# Changing a nanobody at its interface with a RidA family protein

The starting design is a 125-residue nanobody that sits against helices and neighbouring loops of a bacterial RidA family protein.

Target sequence: MPASPFPHIYNTDQAPKAIGPYSQAAAAGDLLFISGQLPIDPQTGEFASGGIEERSRQCLNNVTAIAQAAETDLSRAVKVNIYLTDMGNFERVNRVYAEYFAGEPPARLAIQVAGLPKNADIEIEAVISL

Starting design: EVQLVESGGGLVEAGGSLRLSCVASGLAFFILSMAWFRQVPGQEREFVSHIYWNGADTYYADSVKGRFTISRDNAKNAMYLQMNELKPDDTAVYYCAAGFAYRRDPGSPSEYAFWGQGTQVTVSS

Predicted starting complex, target first:
Amino acid sequence: MPASPFPHIYNTDQAPKAIGPYSQAAAAGDLLFISGQLPIDPQTGEFASGGIEERSRQCLNNVTAIAQAAETDLSRAVKVNIYLTDMGNFERVNRVYAEYFAGEPPARLAIQVAGLPKNADIEIEAVISL
Amino acid sequence: EVQLVESGGGLVEAGGSLRLSCVASGLAFFILSMAWFRQVPGQEREFVSHIYWNGADTYYADSVKGRFTISRDNAKNAMYLQMNELKPDDTAVYYCAAGFAYRRDPGSPSEYAFWGQGTQVTVSS
């Protein structure tokens, strides 16, 4: 049987394609590392329209779609990092976030950064157990 | 806004069948896990059935196994519950529920972030 590559790489058309030197996700051992997700709709290639709530939802939908390509999901999330350009948005982001992590939520970081790719106002990355 | 809307309830004689539908809007349906719960006035909500986001993994309460079938159609953003061999004890308000993947305890209402308003099913003897 052919050997599987290391690290194991995962891709899906249900999340934005990688457009640079990175993979949507890579796994080592029992952990899946999902690249930071910008609020880009994979069908249009544009940021989700509306407010920070819609963009937060798009980031989390993208993370979820990538996890599902690896046959796992957010119920197995270990760590989630949220990057914002304006912490004034945190309460609104947190309300959307809570919809995705019912029950026992994963460890989390939320911080304000000086800037994000493509002038996004939010980016979310996750580490998920396989 | 996220909405779940149930339909298909009604009055049916014991032994009969009904098909419930739940249509979702405002969410990426294909990533959702979905469930049916039911409630009789004065009692807590009771788990009926669950279907995972992959469409293949399903789970049923013992009281409905073999009689009820859960399914989903991602193209229509809909989940269904086919209820056969209905009994008076199946009389309840049926609720559609949704969340973002709940493998740990699909039978717990607290695992679901979104709920419909319910549809009445009445089974006469």

Residues are numbered sequentially along each chain, not by an antibody scheme. All complexes here are computed models, and every binding outcome is a prediction drawn from them rather than a measurement.

Each of the binder's complementarity-determining regions (CDRs) reaches the target. In CDR1, Phe30 rests on target Gln14, while Ile31 lies against the helix bearing Asn61, Thr64 and Gln68. In CDR2, Trp53 spans target Gln68 and Asp73. In CDR3, Phe100 meets target Glu99 and Tyr100, and the binder's Ala113 and Phe114 also lean on Glu99.

Each step makes a change to the incumbent, the best design so far, and is judged against it.

## Step 1: Ile31 to Val

Problem: Binder Ile31 lies against target Asn61, Thr64 and Gln68, with a backbone hydrogen bond to Gln68. What is the predicted effect of shortening it to Val?

Solution: Neutral: predicted binding is essentially unaltered, and Ile31 stays. Val keeps only the Thr64 contact. However, binder Phe30 gains a backbone hydrogen bond to Gln68 and binder Arg104 meets target Glu104, which may offset the losses.

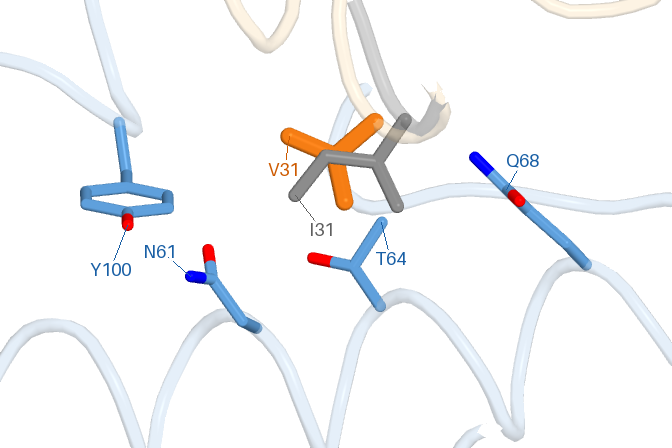
Ile31 to Val, with the old side chain gray, the new one orange, and target Asn61, Thr64, Gln68 and Tyr100 blue. Throughout, dashed lines are the polar contacts of just the one model drawn; the description keeps to bonds found in a majority of the models.

## Step 2: Trp53 to Asn

Problem: Binder Trp53 covers target Gln68 and Asp73 and hydrogen-bonds to the latter. A colleague thinks Trp53 to Asn binds more poorly. Does the prediction agree?

Solution: Yes, predicted binding is far poorer, and Trp53 stays. The variant cannot be placed reliably on the target, so its contacts are unknown. Asn can donate a hydrogen bond, but probably lacks the reach and broad surface of the indole ring.

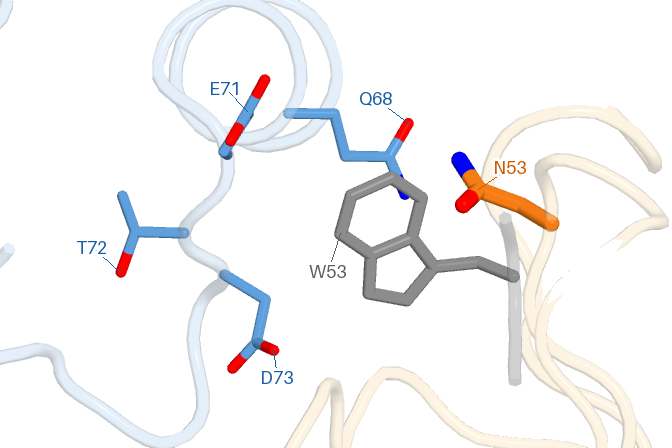
Trp53 to Asn beside target Gln68, Glu71, Thr72 and Asp73.

## Step 3: Trp53 to Gln

Problem: Trp53 to Gln puts a longer amide in place of the binder ring that meets target Gln68 and Asp73. Does predicted binding improve on the incumbent's?

Solution: No, predicted binding declines sharply, and the change is dropped. Again no dependable arrangement of the complex emerges. An extra methylene apparently does not let an amide stand in for a large aromatic face.

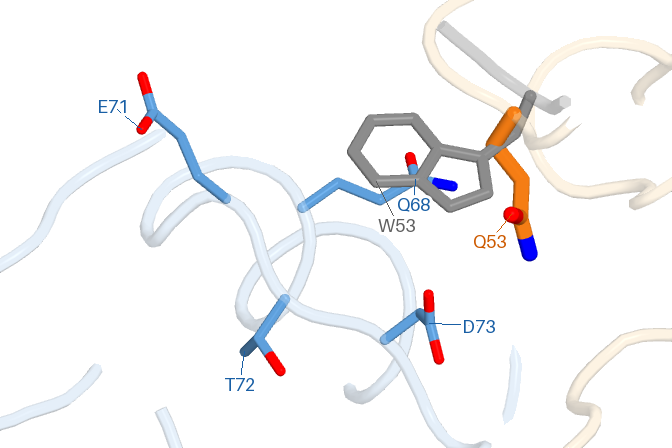
Trp53 to Gln beside target Gln68, Glu71, Thr72 and Asp73.

## Step 4: Tyr102 to Val

Problem: Binder Tyr102, in CDR3, has no consistent contact with the target. Does Tyr102 to Val make a weaker predicted binder?

Solution: No, it is predicted to be far stronger, and it becomes the incumbent. Val102 only grazes target Asp73 and Ser75. Binder Ile31 gains contact with target Ala65, while binder Phe100 loses target Glu99. These small shifts hardly explain so large a gain; perhaps removing the bulky ring lets the loops seat more comfortably.

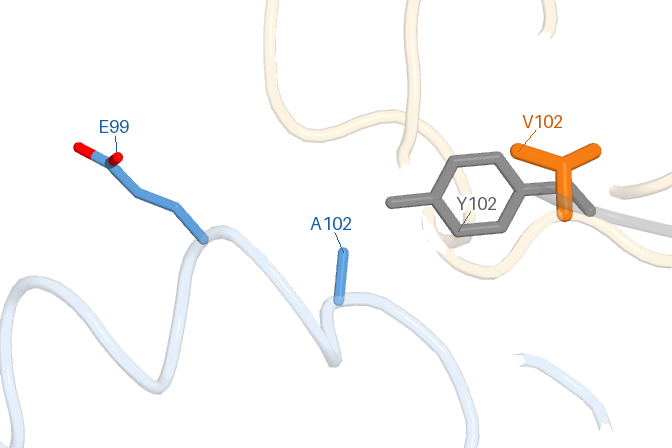
Binder Tyr102 to Val, with target Glu99 and Ala102.

## Step 5: Phe30 to Val

Problem: Binder Phe30 rests on Gln14, in a target loop. Imagine a design differing from the incumbent only by Phe30 to Val. How would its predicted affinity compare?

Solution: Predicted affinity is comparable, and Phe30 stays. Val just brushes target Gln14 and Gln68, and binder Trp53 loses its hydrogen bond to Asp73. In the binder's CDR3, Phe100 gains contact with target Thr64, Val102 makes a backbone hydrogen bond to Asp73, and Arg103 bonds to the backbone of target Glu71. The gains and losses plausibly cancel.

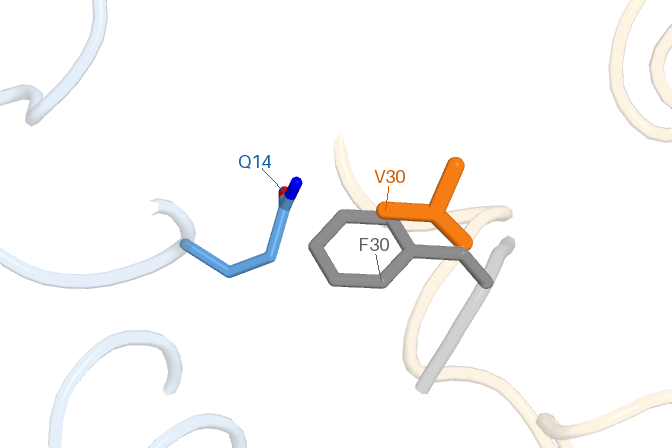
Phe30 to Val beside target Gln14.

## Step 6: Ile31 to Leu

Problem: Binder Ile31 now touches target Asn61, Thr64, Ala65 and Gln68, and retains its backbone hydrogen bond to Gln68. How would you characterise the effect of Ile31 to Leu?

Solution: Favourable: predicted binding improves, and Leu31 joins Val102 in the incumbent. Leu keeps Asn61, Thr64, Ala65 and the backbone bond, but no longer presses against Gln68. Added contacts therefore cannot explain the gain. Leu branches farther from the backbone than Ile or Val, a shape that may fit this helix face better.

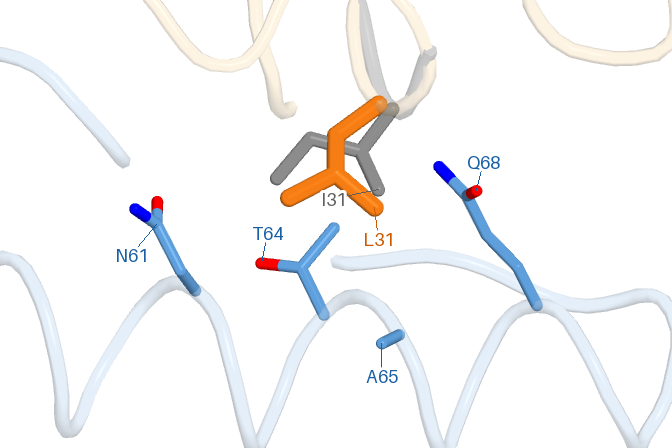
Ile31 to Leu beside target Asn61, Thr64, Ala65 and Gln68.

## Step 7: Ala56 to Lys

Problem: Binder Ala56, in CDR2, makes no lasting target contact. Is a colleague justified in expecting Ala56 to Lys to bind more poorly?

Solution: No, modelled binding is comparable, and Ala56 stays. Lys finds no stable partner either, so its charge probably remains in solvent.

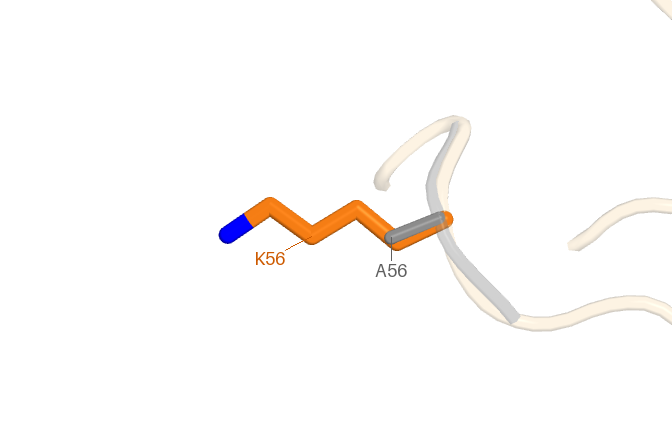
Ala56 to Lys, with no target residue close enough to draw.

## Step 8: Ser33 to His

Problem: Binder Ser33, in CDR1, has no regular partner on the target. Does Ser33 to His improve predicted binding?

Solution: No, predicted binding declines, and Ser33 stays. His does form a hydrogen bond to target Asp73. Accommodating the larger ring and stripping water from both groups may cost more than that bond returns.

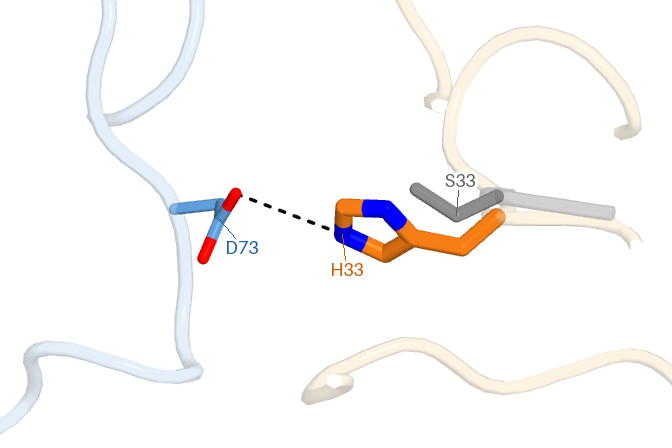
Ser33 to His beside target Asp73.

## Step 9: Phe30 to Ser

Problem: Phe30 to Ser replaces the binder ring lying on target Gln14 with a small polar group. Does it make a weaker predicted binder?

Solution: No, predicted binding is about the same, and the incumbent stands. Ser gives up Gln14 and only skims target Gln68. Together with the Val result, this suggests that the ring's contact contributes little.

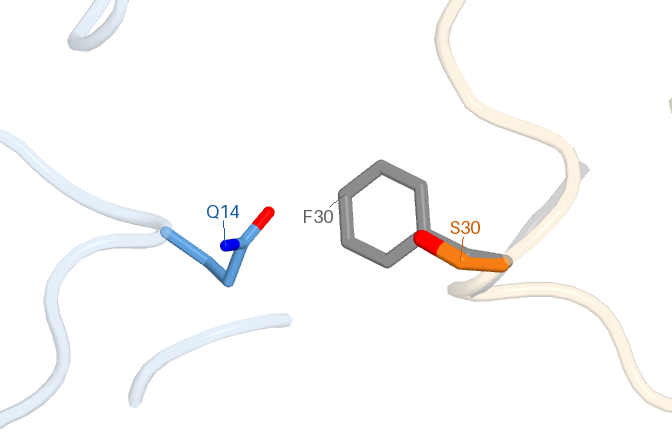
Phe30 to Ser, with target Gln14.

## Step 10: Tyr112 to Met

Problem: Binder Tyr112, in CDR3, has a glancing contact with target Ala102. If the only difference were Tyr112 to Met, how would affinity be expected to compare?

Solution: Expected affinity is roughly unchanged, and Tyr112 stays. Met touches Ala102 just as lightly, so the position seems too peripheral for this swap of a ring for a flexible chain to matter.

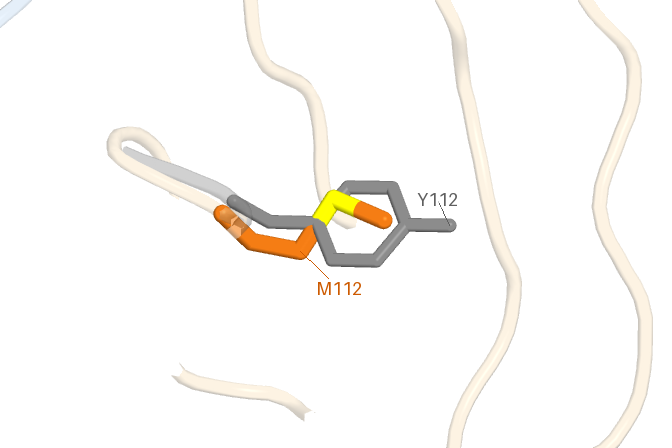
Tyr112 to Met, with no target residue near enough to be shown.

## Step 11: Asp105 to Pro

Problem: Binder Asp105, in CDR3, makes no persistent target contact. What is the predicted effect of Asp105 to Pro?

Solution: Favourable: predicted binding improves, and Pro105 is carried forward. Pro has no persistent contact either, but binder Arg103 now lies against target Glu104, while binder Tyr52 loses a hydrogen bond to target Asp73. The benefit is probably indirect. Pro restricts the backbone and may steady CDR3, and removing a negative charge may help near an acidic surface. This step cannot separate those explanations.

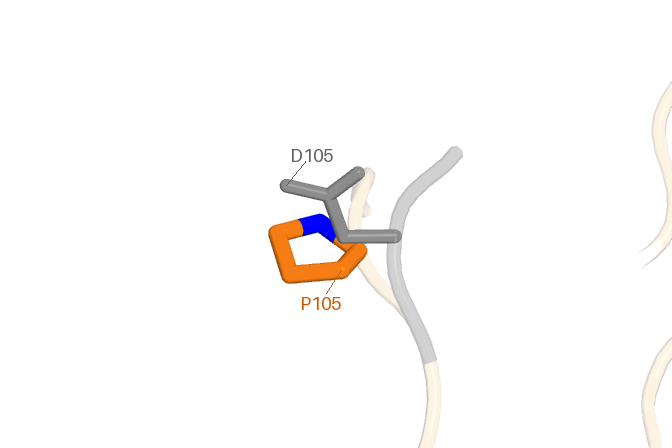
Asp105 to Pro, with no target residue close enough to draw.

## Step 12: Trp53 to Lys

Problem: Binder Trp53 now covers target Gln68, Glu71 and Asp73, with a hydrogen bond to Asp73. A colleague thinks Trp53 to Lys, which puts a positive charge near these acids, binds more poorly. Does the prediction agree?

Solution: Yes, predicted binding is far poorer, and Trp53 stays. Lys touches only Gln68 and pairs with neither acid. The backbone hydrogen bond to Gln68 also shifts from binder Leu31 to Phe30. As with Asn and Gln, the likely cause is loss of the broad, rigid indole.

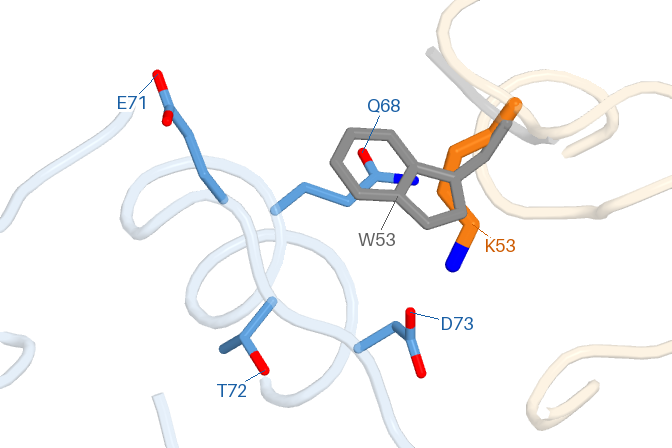
Trp53 to Lys beside target Gln68, Glu71, Thr72 and Asp73.

## Step 13: Ala56 to Arg

Problem: Binder Ala56 still has no settled contact with the target. Compared with the incumbent, does Ala56 to Arg improve predicted binding?

Solution: No, predicted binding is on a par, and Ala56 stays. Unlike Lys at this position, Arg forms a salt bridge with target Glu71. Such a pair at the rim of an interface probably gains little, because water already solvates both charges well.

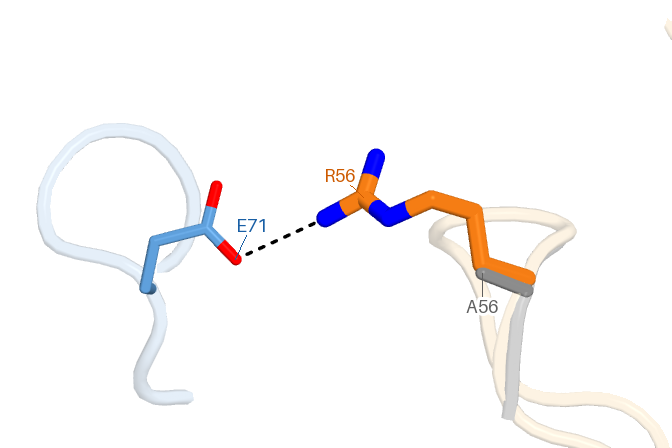
Ala56 to Arg beside target Glu71.

## Step 14: Phe30 to Ser, with Pro105 present

Problem: Binder Phe30 still rests on target Gln14. Now that the incumbent carries Pro105, does Phe30 to Ser weaken predicted binding?

Solution: No, predicted binding is again about unchanged, and Phe30 stays. Ser makes the same faint contact with target Gln68, so the CDR3 change does not appear to make this ring more important.

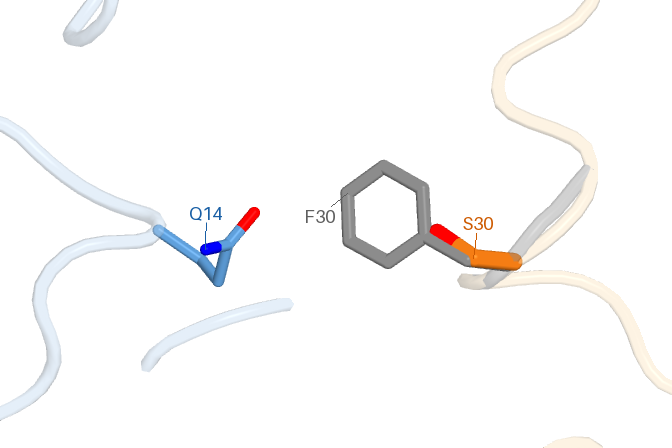
Phe30 to Ser, shown with target Gln14.

## Step 15: Phe100 to Tyr

Problem: Binder Phe100 lies against the target's Tyr100, a helix residue. Imagine changing only Phe100 to Tyr. How would computed affinity compare?

Solution: Computed affinity is comparable, and Phe100 stays. The new ring keeps the same contact and its hydroxyl gains no hydrogen bond to the target, which suggests that the shared aromatic ring supplies the interaction.

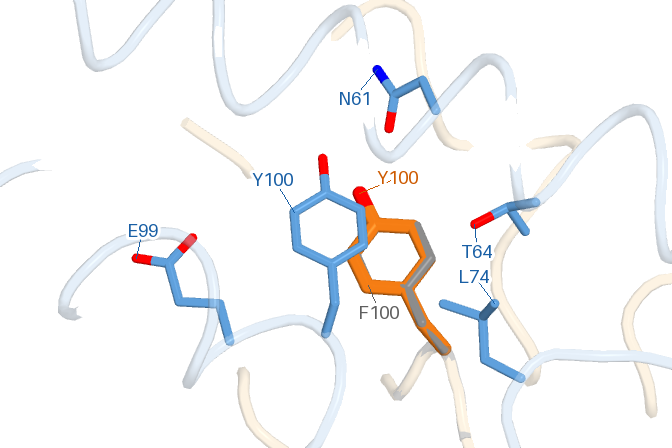
Binder Phe100 to Tyr among target Asn61, Thr64, Leu74, Glu99 and Tyr100.

## The resulting design

The best design combines Tyr102 to Val, Ile31 to Leu and Asp105 to Pro. It is predicted to bind far better than the start, and its interface is modelled with confidence.

Final sequence: EVQLVESGGGLVEAGGSLRLSCVASGLAFFLLSMAWFRQVPGQEREFVSHIYWNGADTYYADSVKGRFTISRDNAKNAMYLQMNELKPDDTAVYYCAAGFAVRRPPGSPSEYAFWGQGTQVTVSS

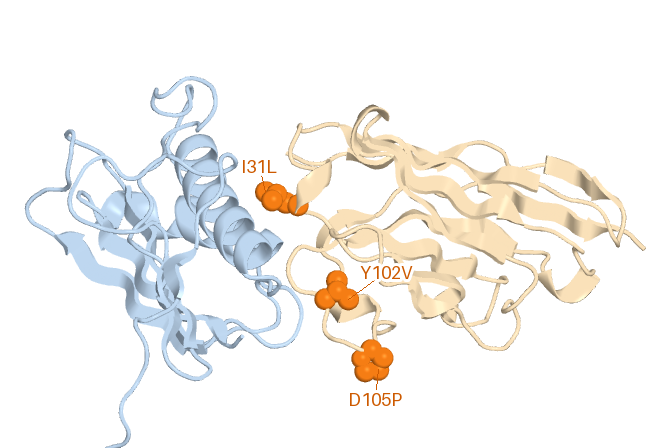
The whole final complex, with the target pale blue, the binder pale orange and the side chains that differ from the start as orange spheres.

## What this target wants from a binder

The predictions favour Trp at binder position 53, covering target Gln68, Glu71 and Asp73 and hydrogen-bonding to Asp73. At position 31 they favour Leu over Ile or Val, set against target Asn61, Thr64 and Ala65 with a backbone bond to Gln68. In CDR3 they prefer compact Val at 102 and Pro at 105, although neither makes much direct contact.

Other CDR3 residues complete the interface. Phe100 meets the target's Tyr100, and Tyr is predicted to serve about equally well. Ala101 lies against target Leu74 and Ser75, Arg103 against target Glu104 with a hydrogen bond to its backbone, and Ala113 and Phe114 against target Glu99; alternatives at these positions are untested. Binder positions 30, 56 and 112 tolerate the changes tried without predicted gain.

The predictions argue against Asn, Gln or Lys at 53, His at 33, and a return to Tyr at 102 or Asp at 105. Overall, they appear to favour side-chain shape and loop fit over simply adding a hydrogen bond or salt bridge to the target's acidic residues.